The target was an anti-sigma factor antagonist from Thiotrichaceae, or possibly one domain of that protein. The site considered here brought together a strand and loop near its N-terminus and a helix near its C-terminus, and the binder was a nanobody (VHH).

Target sequence: MQVSTQTQGRFTIATILDTRMDATIAPQLKHSIAQLINEGHNCIILDISAVTFMDSSSLGALVSLLKMLGNRGDLIITGARGIVADLFKLTRMDRVFRMAVDVDTALGASLATA

Starting nanobody sequence: QVQLQESGGGLVQPGGSLRLSCAASGFISSLDLMSWVRQAPGEGREWVSSIRWYTGKAYYADSVKGRFTIARDNVKNTLYLLMDSLKSDDTAVYYCAKLDESPMSNKENSYWGQGTQVTVSS

A model of the two together, with the target as the first chain:
């Protein structure tokens, strides 16, 4: 599993380079992002725009990461398209995660207050 | 450090147009994200639009898409918001904001102007 990282503002932008997020990579996905959280990166934008397939194992890994953050930070999902976006809607995870069409939209939207 | 100053606000009737400007005194990096954010009385801040300074790639909130255009002028160090087809819901103070790229920094690096009032009323 390959993840690229960079920072902007208070956010760490983690880009998933793999085209599939499934049971074969879900543990490494969780481990990689959990390490960022353990290093103090509590505000994470996960860019999945390269991902063309995702299953329930990877979605479960994302939920686990959100729980790990608790109220200390946030995990924002960006770039979900096609079947991947449909999975978030079908499972109602689009109500659980903050989502944006892309990284720069998420960064702009982060300037808003509730 | 950068200082941002907005101008161009005013009173306009529904369907009207305005152009907002944000003059920057100081450096804007090619990788900075420049944004417009608005706040109506008694409400929180709402993101309006962003532009990547180098590429000129623009991003819009759904509420303004097709009506507003963000632009930048690298020579004048100025950000613009061209607002067409204004509605009463667009009434707000409009702020210019700069979000720095900051490698290995977990601190918030955002800079804000003082705002310019836009009022849309019949």
């Amino acid at each position: 599993m390959q993840v690229s990282t960079q920072t902007q503002g208070r956010f760490t932008i983690a880009t998933i380079l793999d085209t599939r997020m499934d049971a074969t990579i879900a543990p490494q996905l969780k481990h990689s992002i959990a390490q960022l959280i353990n290093e103090g990166h509590n505000c994470i934008i996960l860019d999945i725009s390269a991902v063309t397939f995702m299953d329930s194992s990877s979605l479960g890994a994302l939920v686990s990461l959100l729980k790990m953050l608790g109220n200390r930070g946030d995990l924002i999902i960006t770039g979900a398209r096609g079947i991947v976006a449909d999975l978030f809607k079908l499972t109602r995870m689009d109500r659980v995660f903050r989502m944006a069409v892309d990284v720069d939209t998420a960064l702009g939207a982060s300037l808003a207050t509730a | 450090q950068v200082q941002l100053q907005e101008s161009g606000g005013g009173l306009v009737q529904p369907g009207g147009s305005l152009r907002l400007s944000c003059a920057a005194s100081g450096f804007i990096s090619s990788l900075d994200l420049m944004s417009w954010v608005r706040q109506a009385p008694g409400e929180g801040r709402e993101w309006v639009s962003s532009i990547r300074w180098y590429t000129g790639k623009a991003y819009y909130a759904d509420s303004v898409k097709g009506r507003f255009t963000i632009a930048r002028d690298n020579v004048k160090n100025t950000l613009y918001l061209l607002m067409d087809s204004l509605k009463s819901d667009d009434t707000a103070v409009y702020y210019c904001a700069k979000l720095d790229e900051s490698p290995m920094s977990n601190k918030e690096n955002s800079y804000w102007g003082q705002g310019t009032q836009v009022t849309v009323s019949s």

On the target, Q8 and F11 lay in strands on either side of the loop residues G9 and R10. Another loop residue, D102, led into the helix, which contributed D104, T105 and the stretch from L107 to A112. Numbering is sequential along each chain and follows no antibody scheme.

Every structure and every effect on binding described here came from calculation, and none was measured. Each step applied one or more mutations to the parent sequence, meaning the best nanobody up to that point, and compared the variant with it. The starting nanobody could not be placed on the target with confidence.

Step 1 introduced N109D in CDR3, and predicted binding was reduced. The mutation exchanged a neutral amide for a negatively charged group of almost the same shape. Neither version had a reliable pose, so no contact could explain the result, and the parent sequence was kept.

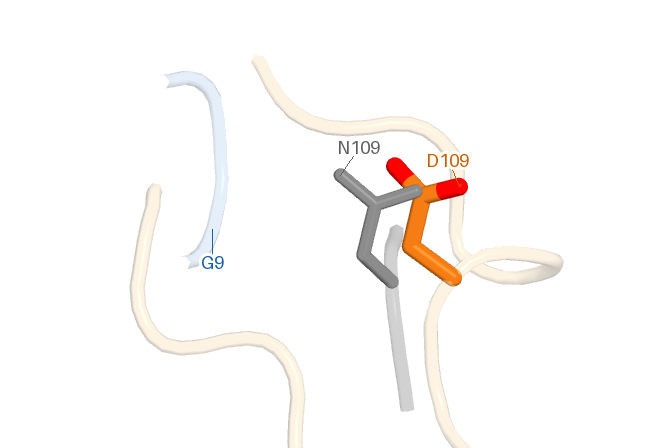
N109D is shown with target G9, with the old side chain in gray, the new one in orange and the target in blue. In every panel, a dashed line is a polar contact in that particular model; the discussion ignores those that don't recur across predictions.

Step 2 combined D32K/R52G/S105E/E108F across all three CDRs and was disfavored by the calculation. Each mutation altered a charge, and R52G also removed an entire side chain. With the placement uncertain both before and after, there was no interface to inspect and no way to apportion the loss. The set was dropped.

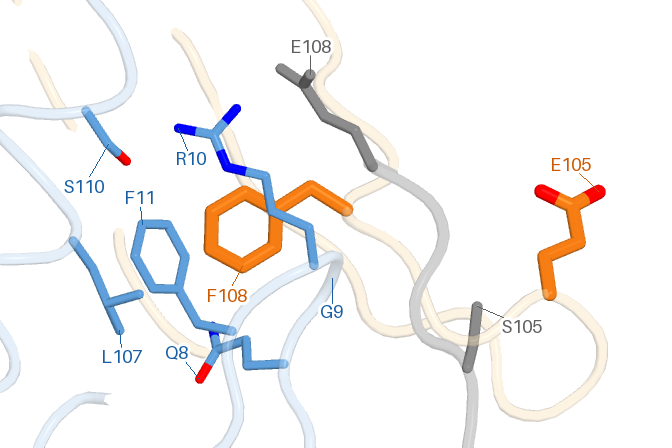
E108F and S105E are shown with target Q8 to F11, L107 and S110.

In step 3, R52K/D100N/E101D/N109D was expected to reduce affinity. These CDR2 and CDR3 mutations were conventionally conservative, either preserving charge or interchanging an acid and its amide. Chemical similarity was no guarantee of a neutral result, although the models remained too uncertain to show why. None was retained.

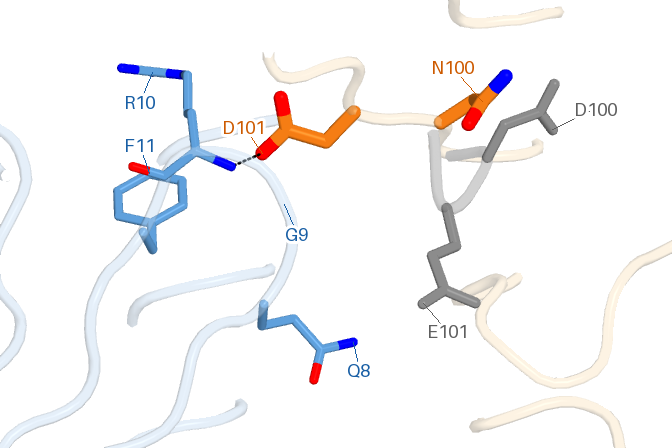
E101D and D100N appear with target Q8, G9, R10 and F11.

Step 4 tested L33S in CDR1, which was expected to hurt binding. A hydrophobic side chain gave way to a small polar one, but without a dependable pose the loss could not be tied to any target residue. The starting design remained the parent sequence.

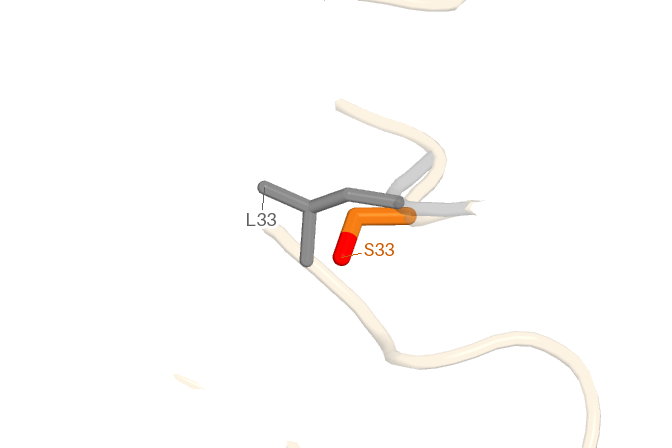
L33S is shown in close-up on the nanobody.

Step 5 made M104P in CDR3, and predicted binding improved. The nanobody now adopted a pose that could be interpreted, yet its P104 made no consistent contact with the target. Proline restricts backbone motion, so it may have helped indirectly by shaping the loop, though the contacts could not establish this. M104P was carried forward.

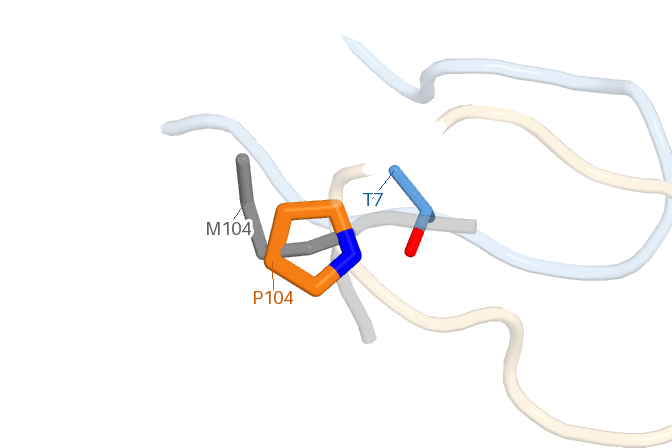
M104P is drawn with target T7.

Step 6 tried N109D again, now alongside P104, and predicted binding was essentially unchanged. Binder N109 had only grazed target G9. D109 rested against G9, hydrogen-bonded to the backbone of target R10 and formed a salt bridge with its side chain, while binder P103 also settled against G9. The cost of stripping water from charged groups may have offset these attractive contacts. The mutation was not kept, but comparison with step 1 showed that its effect depended on the surrounding sequence.

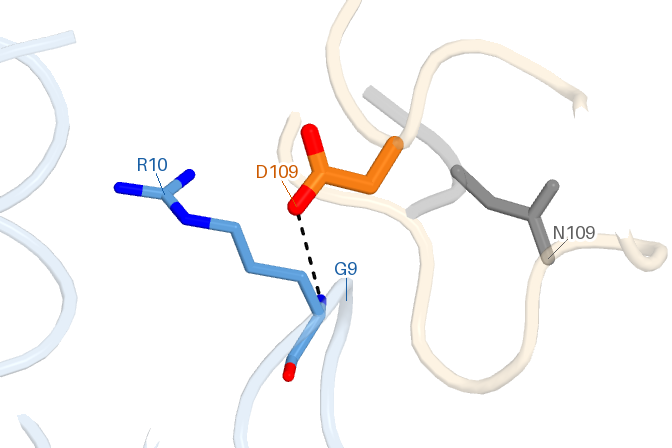
N109D is shown with target G9 and R10.

With L33Y/S35R/Y59F/N106M in step 7, the modelled interface deteriorated sharply. In the parent sequence, CDR1 residue L33 lay against target D104 and L107, while CDR2 residue Y59 leaned on target D102 and D104 and hydrogen-bonded to the latter. Binder S35 and N106 only brushed target L111 and R10, respectively. The variant had no reliable pose and was discarded. Larger CDR1 side chains may have crowded the helix, and phenylalanine lacked the tyrosine hydroxyl, but these effects could not be separated.

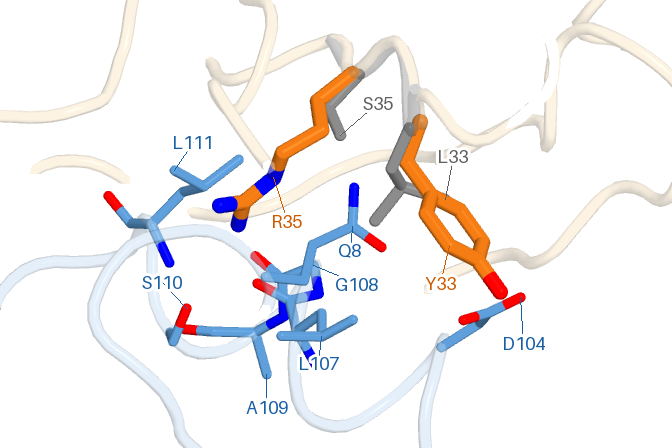
L33Y and S35R appear with target Q8, D104 and L107 to L111.

Step 8, P103L in CDR3, was strongly disfavored by the calculation. Binder P103 had made only a glancing contact with target T7, yet its replacement left the whole complex uncertain. So slight a contact hardly explained so large a loss, and a role for this proline in holding the loop's shape seemed more plausible. P103 stayed.

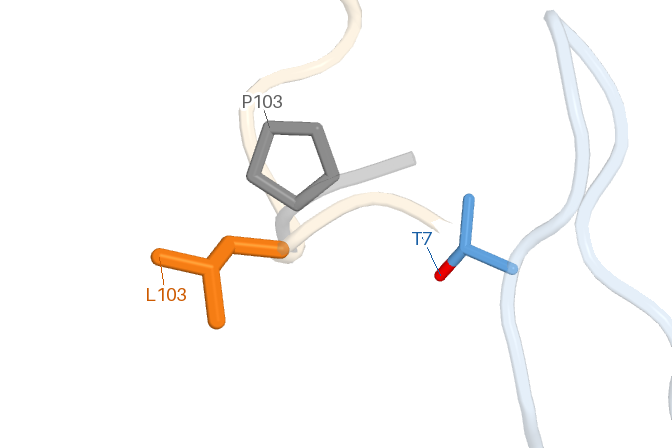
P103L is shown with target T7.

Step 9 introduced L31Y/R52Y/D100G/E108L, and predicted binding fell steeply. In CDR2, R52 had hydrogen-bonded to target Q8 and lain against target D104, forming a salt bridge. In CDR3, D100 had shared a backbone hydrogen bond with target G9. Binder L31 scarcely reached Q8, and E108 had no lasting partner. Tyrosine could not supply the arginine's charge, and glycine may have loosened the loop, either of which might explain why the variant could not be placed reliably. It was set aside.

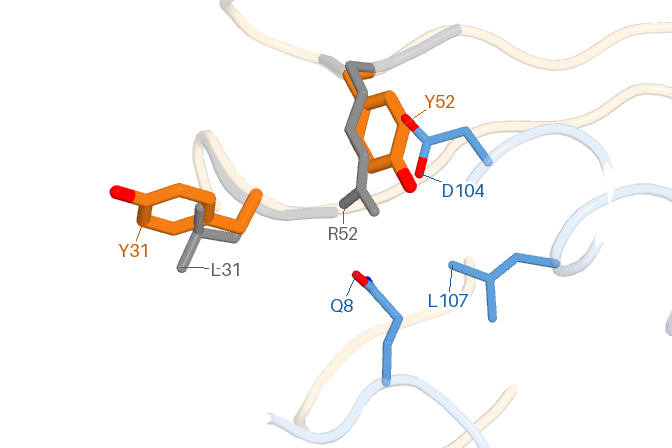
R52Y and L31Y are drawn with target Q8, D104 and L107.

In step 10, R52N/Y59I/L99Q/K107R was expected to reduce affinity greatly. Besides replacing both CDR2 residues that engaged target D104, it put a polar amide at binder position 99 in CDR3. Leucine there had nestled against target G9 and L107, with a backbone hydrogen bond to Q8, whereas binder K107 had no persistent contact. No trustworthy pose remained, possibly because polar and hydrophobic contacts were disturbed together. The parent sequence stood.

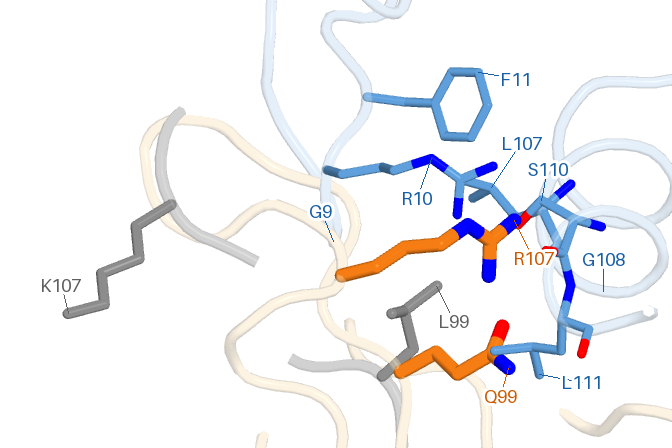
L99Q and K107R are shown with target G9 to F11, L107, G108, S110 and L111.

Step 11 placed N106Y in CDR3 and was disfavored by the calculation. The asparagine had only skimmed target R10, and with tyrosine the nanobody's position became uncertain. A bulky ring may have been hard to accommodate in this part of the loop, but the contacts gave no clear cause. N106 was retained.

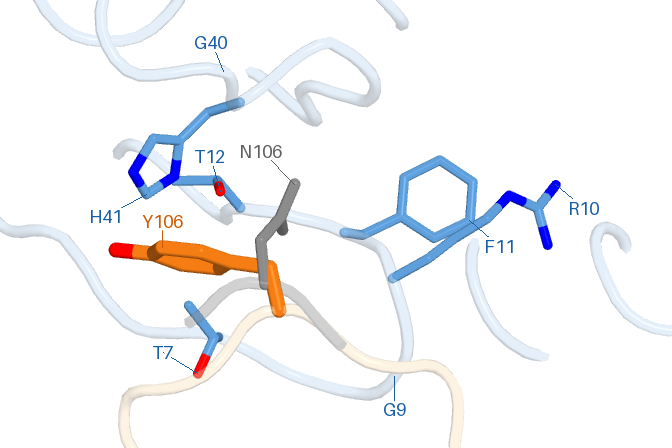
N106Y appears with target T7, G9 to T12, G40 and H41.

Step 12 changed CDR3 through E101F/P104H/S105N/S110I, and the modelled interface deteriorated. Of the original residues, only E101 had reached the target, lightly touching T7 and Q8. The variant lacked a dependable pose and was not kept. Removing the proline gained in step 5 may have contributed, so the result could not be read as a verdict on phenylalanine at position 101 alone.

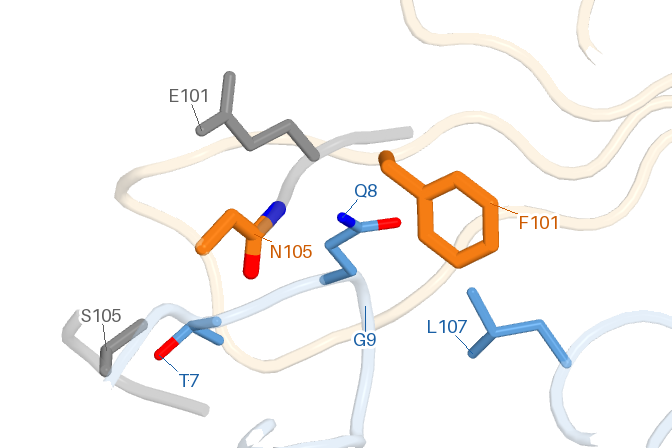
E101F and S105N are shown with target T7, Q8, G9 and L107.

Step 13 made the single CDR2 mutation R52L, and predicted binding was greatly reduced. Leucine could provide neither the hydrogen bond to target Q8 nor the salt bridge to target D104, and the pose was no longer well defined. This step isolated a position previously changed only in groups. It suggested that the long, charged arginine mattered because it linked the target's strand to its helix, and R52 stayed in place.

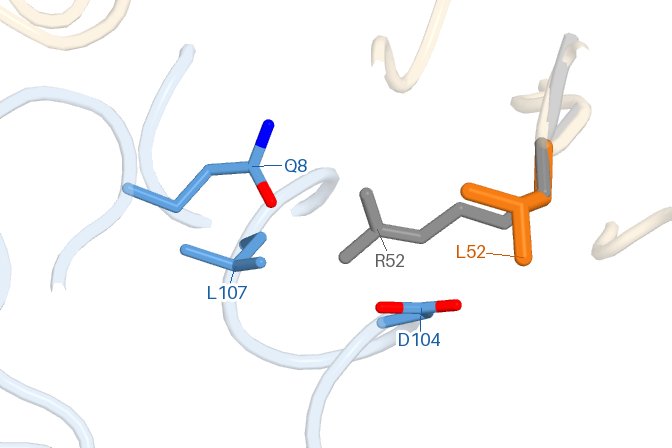
R52L is drawn with target Q8, D104 and L107.

Step 14 made the single CDR3 mutation E101L, and predicted binding was greatly improved. Where glutamate had merely brushed target T7 and Q8, leucine fitted against target Q8 and L107. The backbone hydrogen bond with target G9 passed from binder D100 to L101, and binder P104 came to rest on T7. A nonpolar side chain probably suited the surface beside L107 better than a charged one that preferred water, and it may have drawn the backbone into this new pairing. E101L joined M104P in the parent sequence.

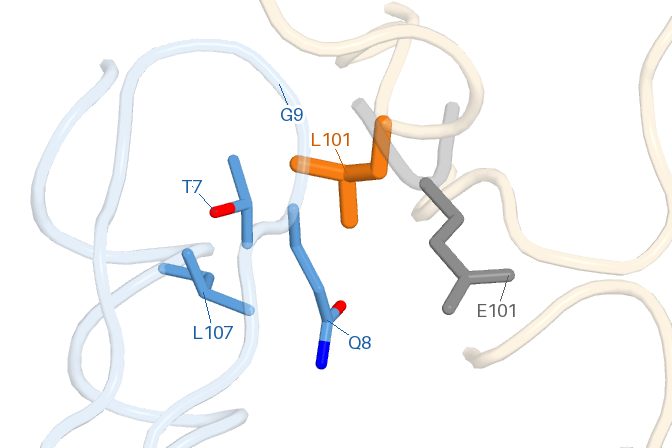
E101L is shown with target T7, Q8, G9 and L107.

In step 15, L101Q was expected to hurt binding. Glutamine only grazed target Q6, T7 and Q8, giving up the contact with target L107, and the backbone bond to target G9 returned to binder D100. Binder L33 gained contact with target D104, and L99 a backbone hydrogen bond to Q8, without making up the difference. Because glutamine resembles an uncharged glutamate, this suggested that leucine offered hydrophobic fit beyond the simple removal of a charge. L101 was kept.

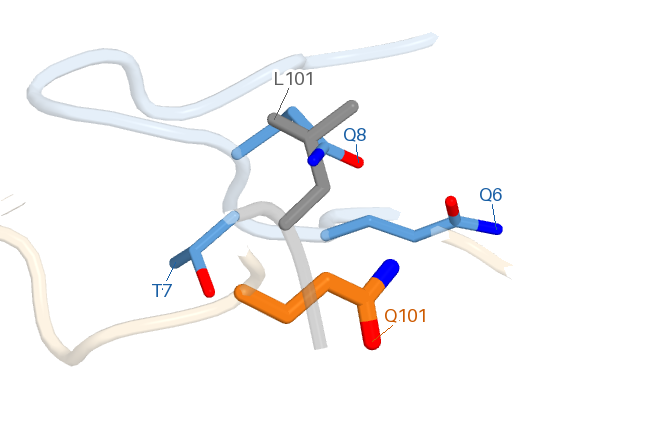
L101Q appears with target Q6, T7 and Q8.

Step 16, N106Q in CDR3, left predicted binding about the same. The longer amide still touched target R10 only lightly and now also skimmed target G40, while binder E108 settled against R10. Position 106 thus tolerated a similar polar residue, in contrast to the tyrosine tried earlier. As in step 6, added contact around R10 brought no clear benefit, and the mutation was not adopted.

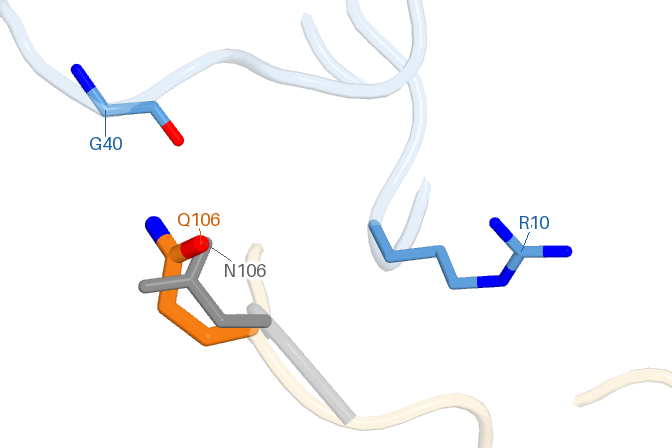
N106Q is shown with target R10 and G40.

Step 17 combined S50K/R52K/L99T/K107I in CDR2 and CDR3, and the calculation strongly disfavored it. Binder R52 had bridged target Q8 and D104, and L99 had lain against target L107. Binder S50 and K107 had made marginal contact with target G108 and R10, respectively. The variant could not be positioned with confidence and was dropped. Lysine at 52 kept the charge but lacked arginine's broad hydrogen-bonding group, lysine at 50 may have crowded the helix, and threonine offered less nonpolar surface. Any of these could have contributed.

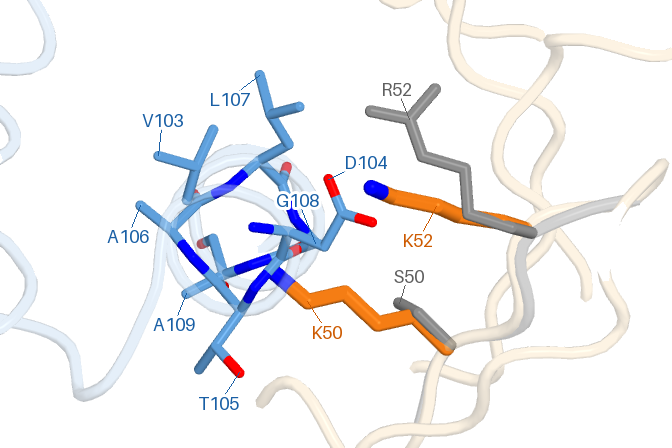
R52K and S50K are drawn with target V103 to A109.

Step 18 introduced Y54G/Y59R/P104D/S105A, which was expected to enhance affinity. In CDR2, R59 preserved the tyrosine's contact with target D102 and added a salt bridge to it, while giving up the contact and hydrogen bond with target D104. Binder R52 no longer lay closely against D104 but kept its salt bridge, and position 54 had no steady partner before or after. In CDR3, the new aspartate lost the proline's contact with target T7. A105 only brushed target G9, whereas S105 had made backbone hydrogen bonds with G9 and R10.

A further positive charge facing the acidic start of the helix was a plausible source of the gain, but no variant tested Y59R alone. The step also showed that proline at binder position 104 was dispensable in this combination. All four mutations were kept.

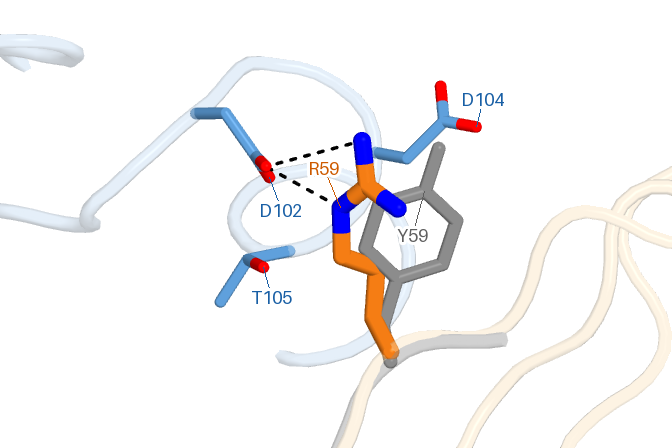
Y59R is shown with target D102, D104 and T105.

The variant from step 18 was the best overall, with predicted binding far better than that of the starting nanobody. It differed from the start by Y54G/Y59R/E101L/M104D/S105A.

Final nanobody sequence: QVQLQESGGGLVQPGGSLRLSCAASGFISSLDLMSWVRQAPGEGREWVSSIRWGTGKARYADSVKGRFTIARDNVKNTLYLLMDSLKSDDTAVYYCAKLDLSPDANKENSYWGQGTQVTVSS

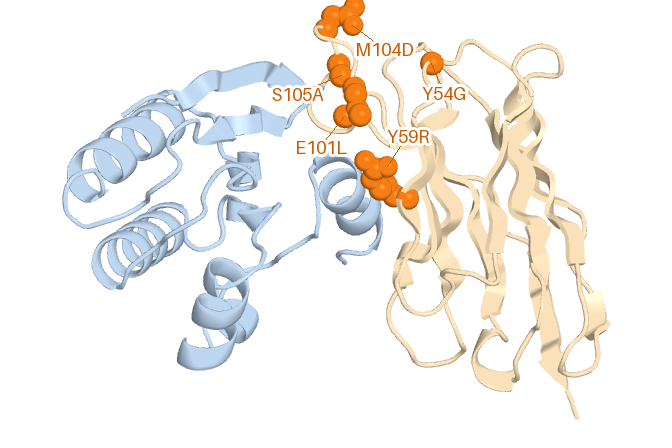
The whole final complex is shown with the target in pale blue, the nanobody in pale orange and the side chains that differ from the start as orange spheres.

Taken together, the predictions favored a binder that met this target's helix with nonpolar side chains and its acidic patch with positive ones. In the confidently modelled final interface, binder L33, L99 and L101 gathered around target L107. Position 101 gave the clearest evidence, with leucine preferred to both glutamate and glutamine, and it also contacted target Q8 and paired its backbone with G9. Further along the helix, binder V37, A97 and W112 met target L111, binder W47 covered target T105, G108 and A109, and binder R45 lay against target A112. These mostly framework positions were never varied, so their roles rested on the model alone.

At the acidic patch, the calculation favored arginine at binder position 52, reaching both target Q8 and D104. Arginine at 59, paired with target D102, had support only as part of a group. In CDR3, the predictions favored keeping P103 and a modest polar residue at 106, while N109 sufficed beside target R10. They argued against replacing R52 or putting a polar side chain at 101 and, less directly, against polar residues at 99 or long charged ones at 35 and 50. Extra contacts around target R10, even a salt bridge, did not by themselves improve predicted binding.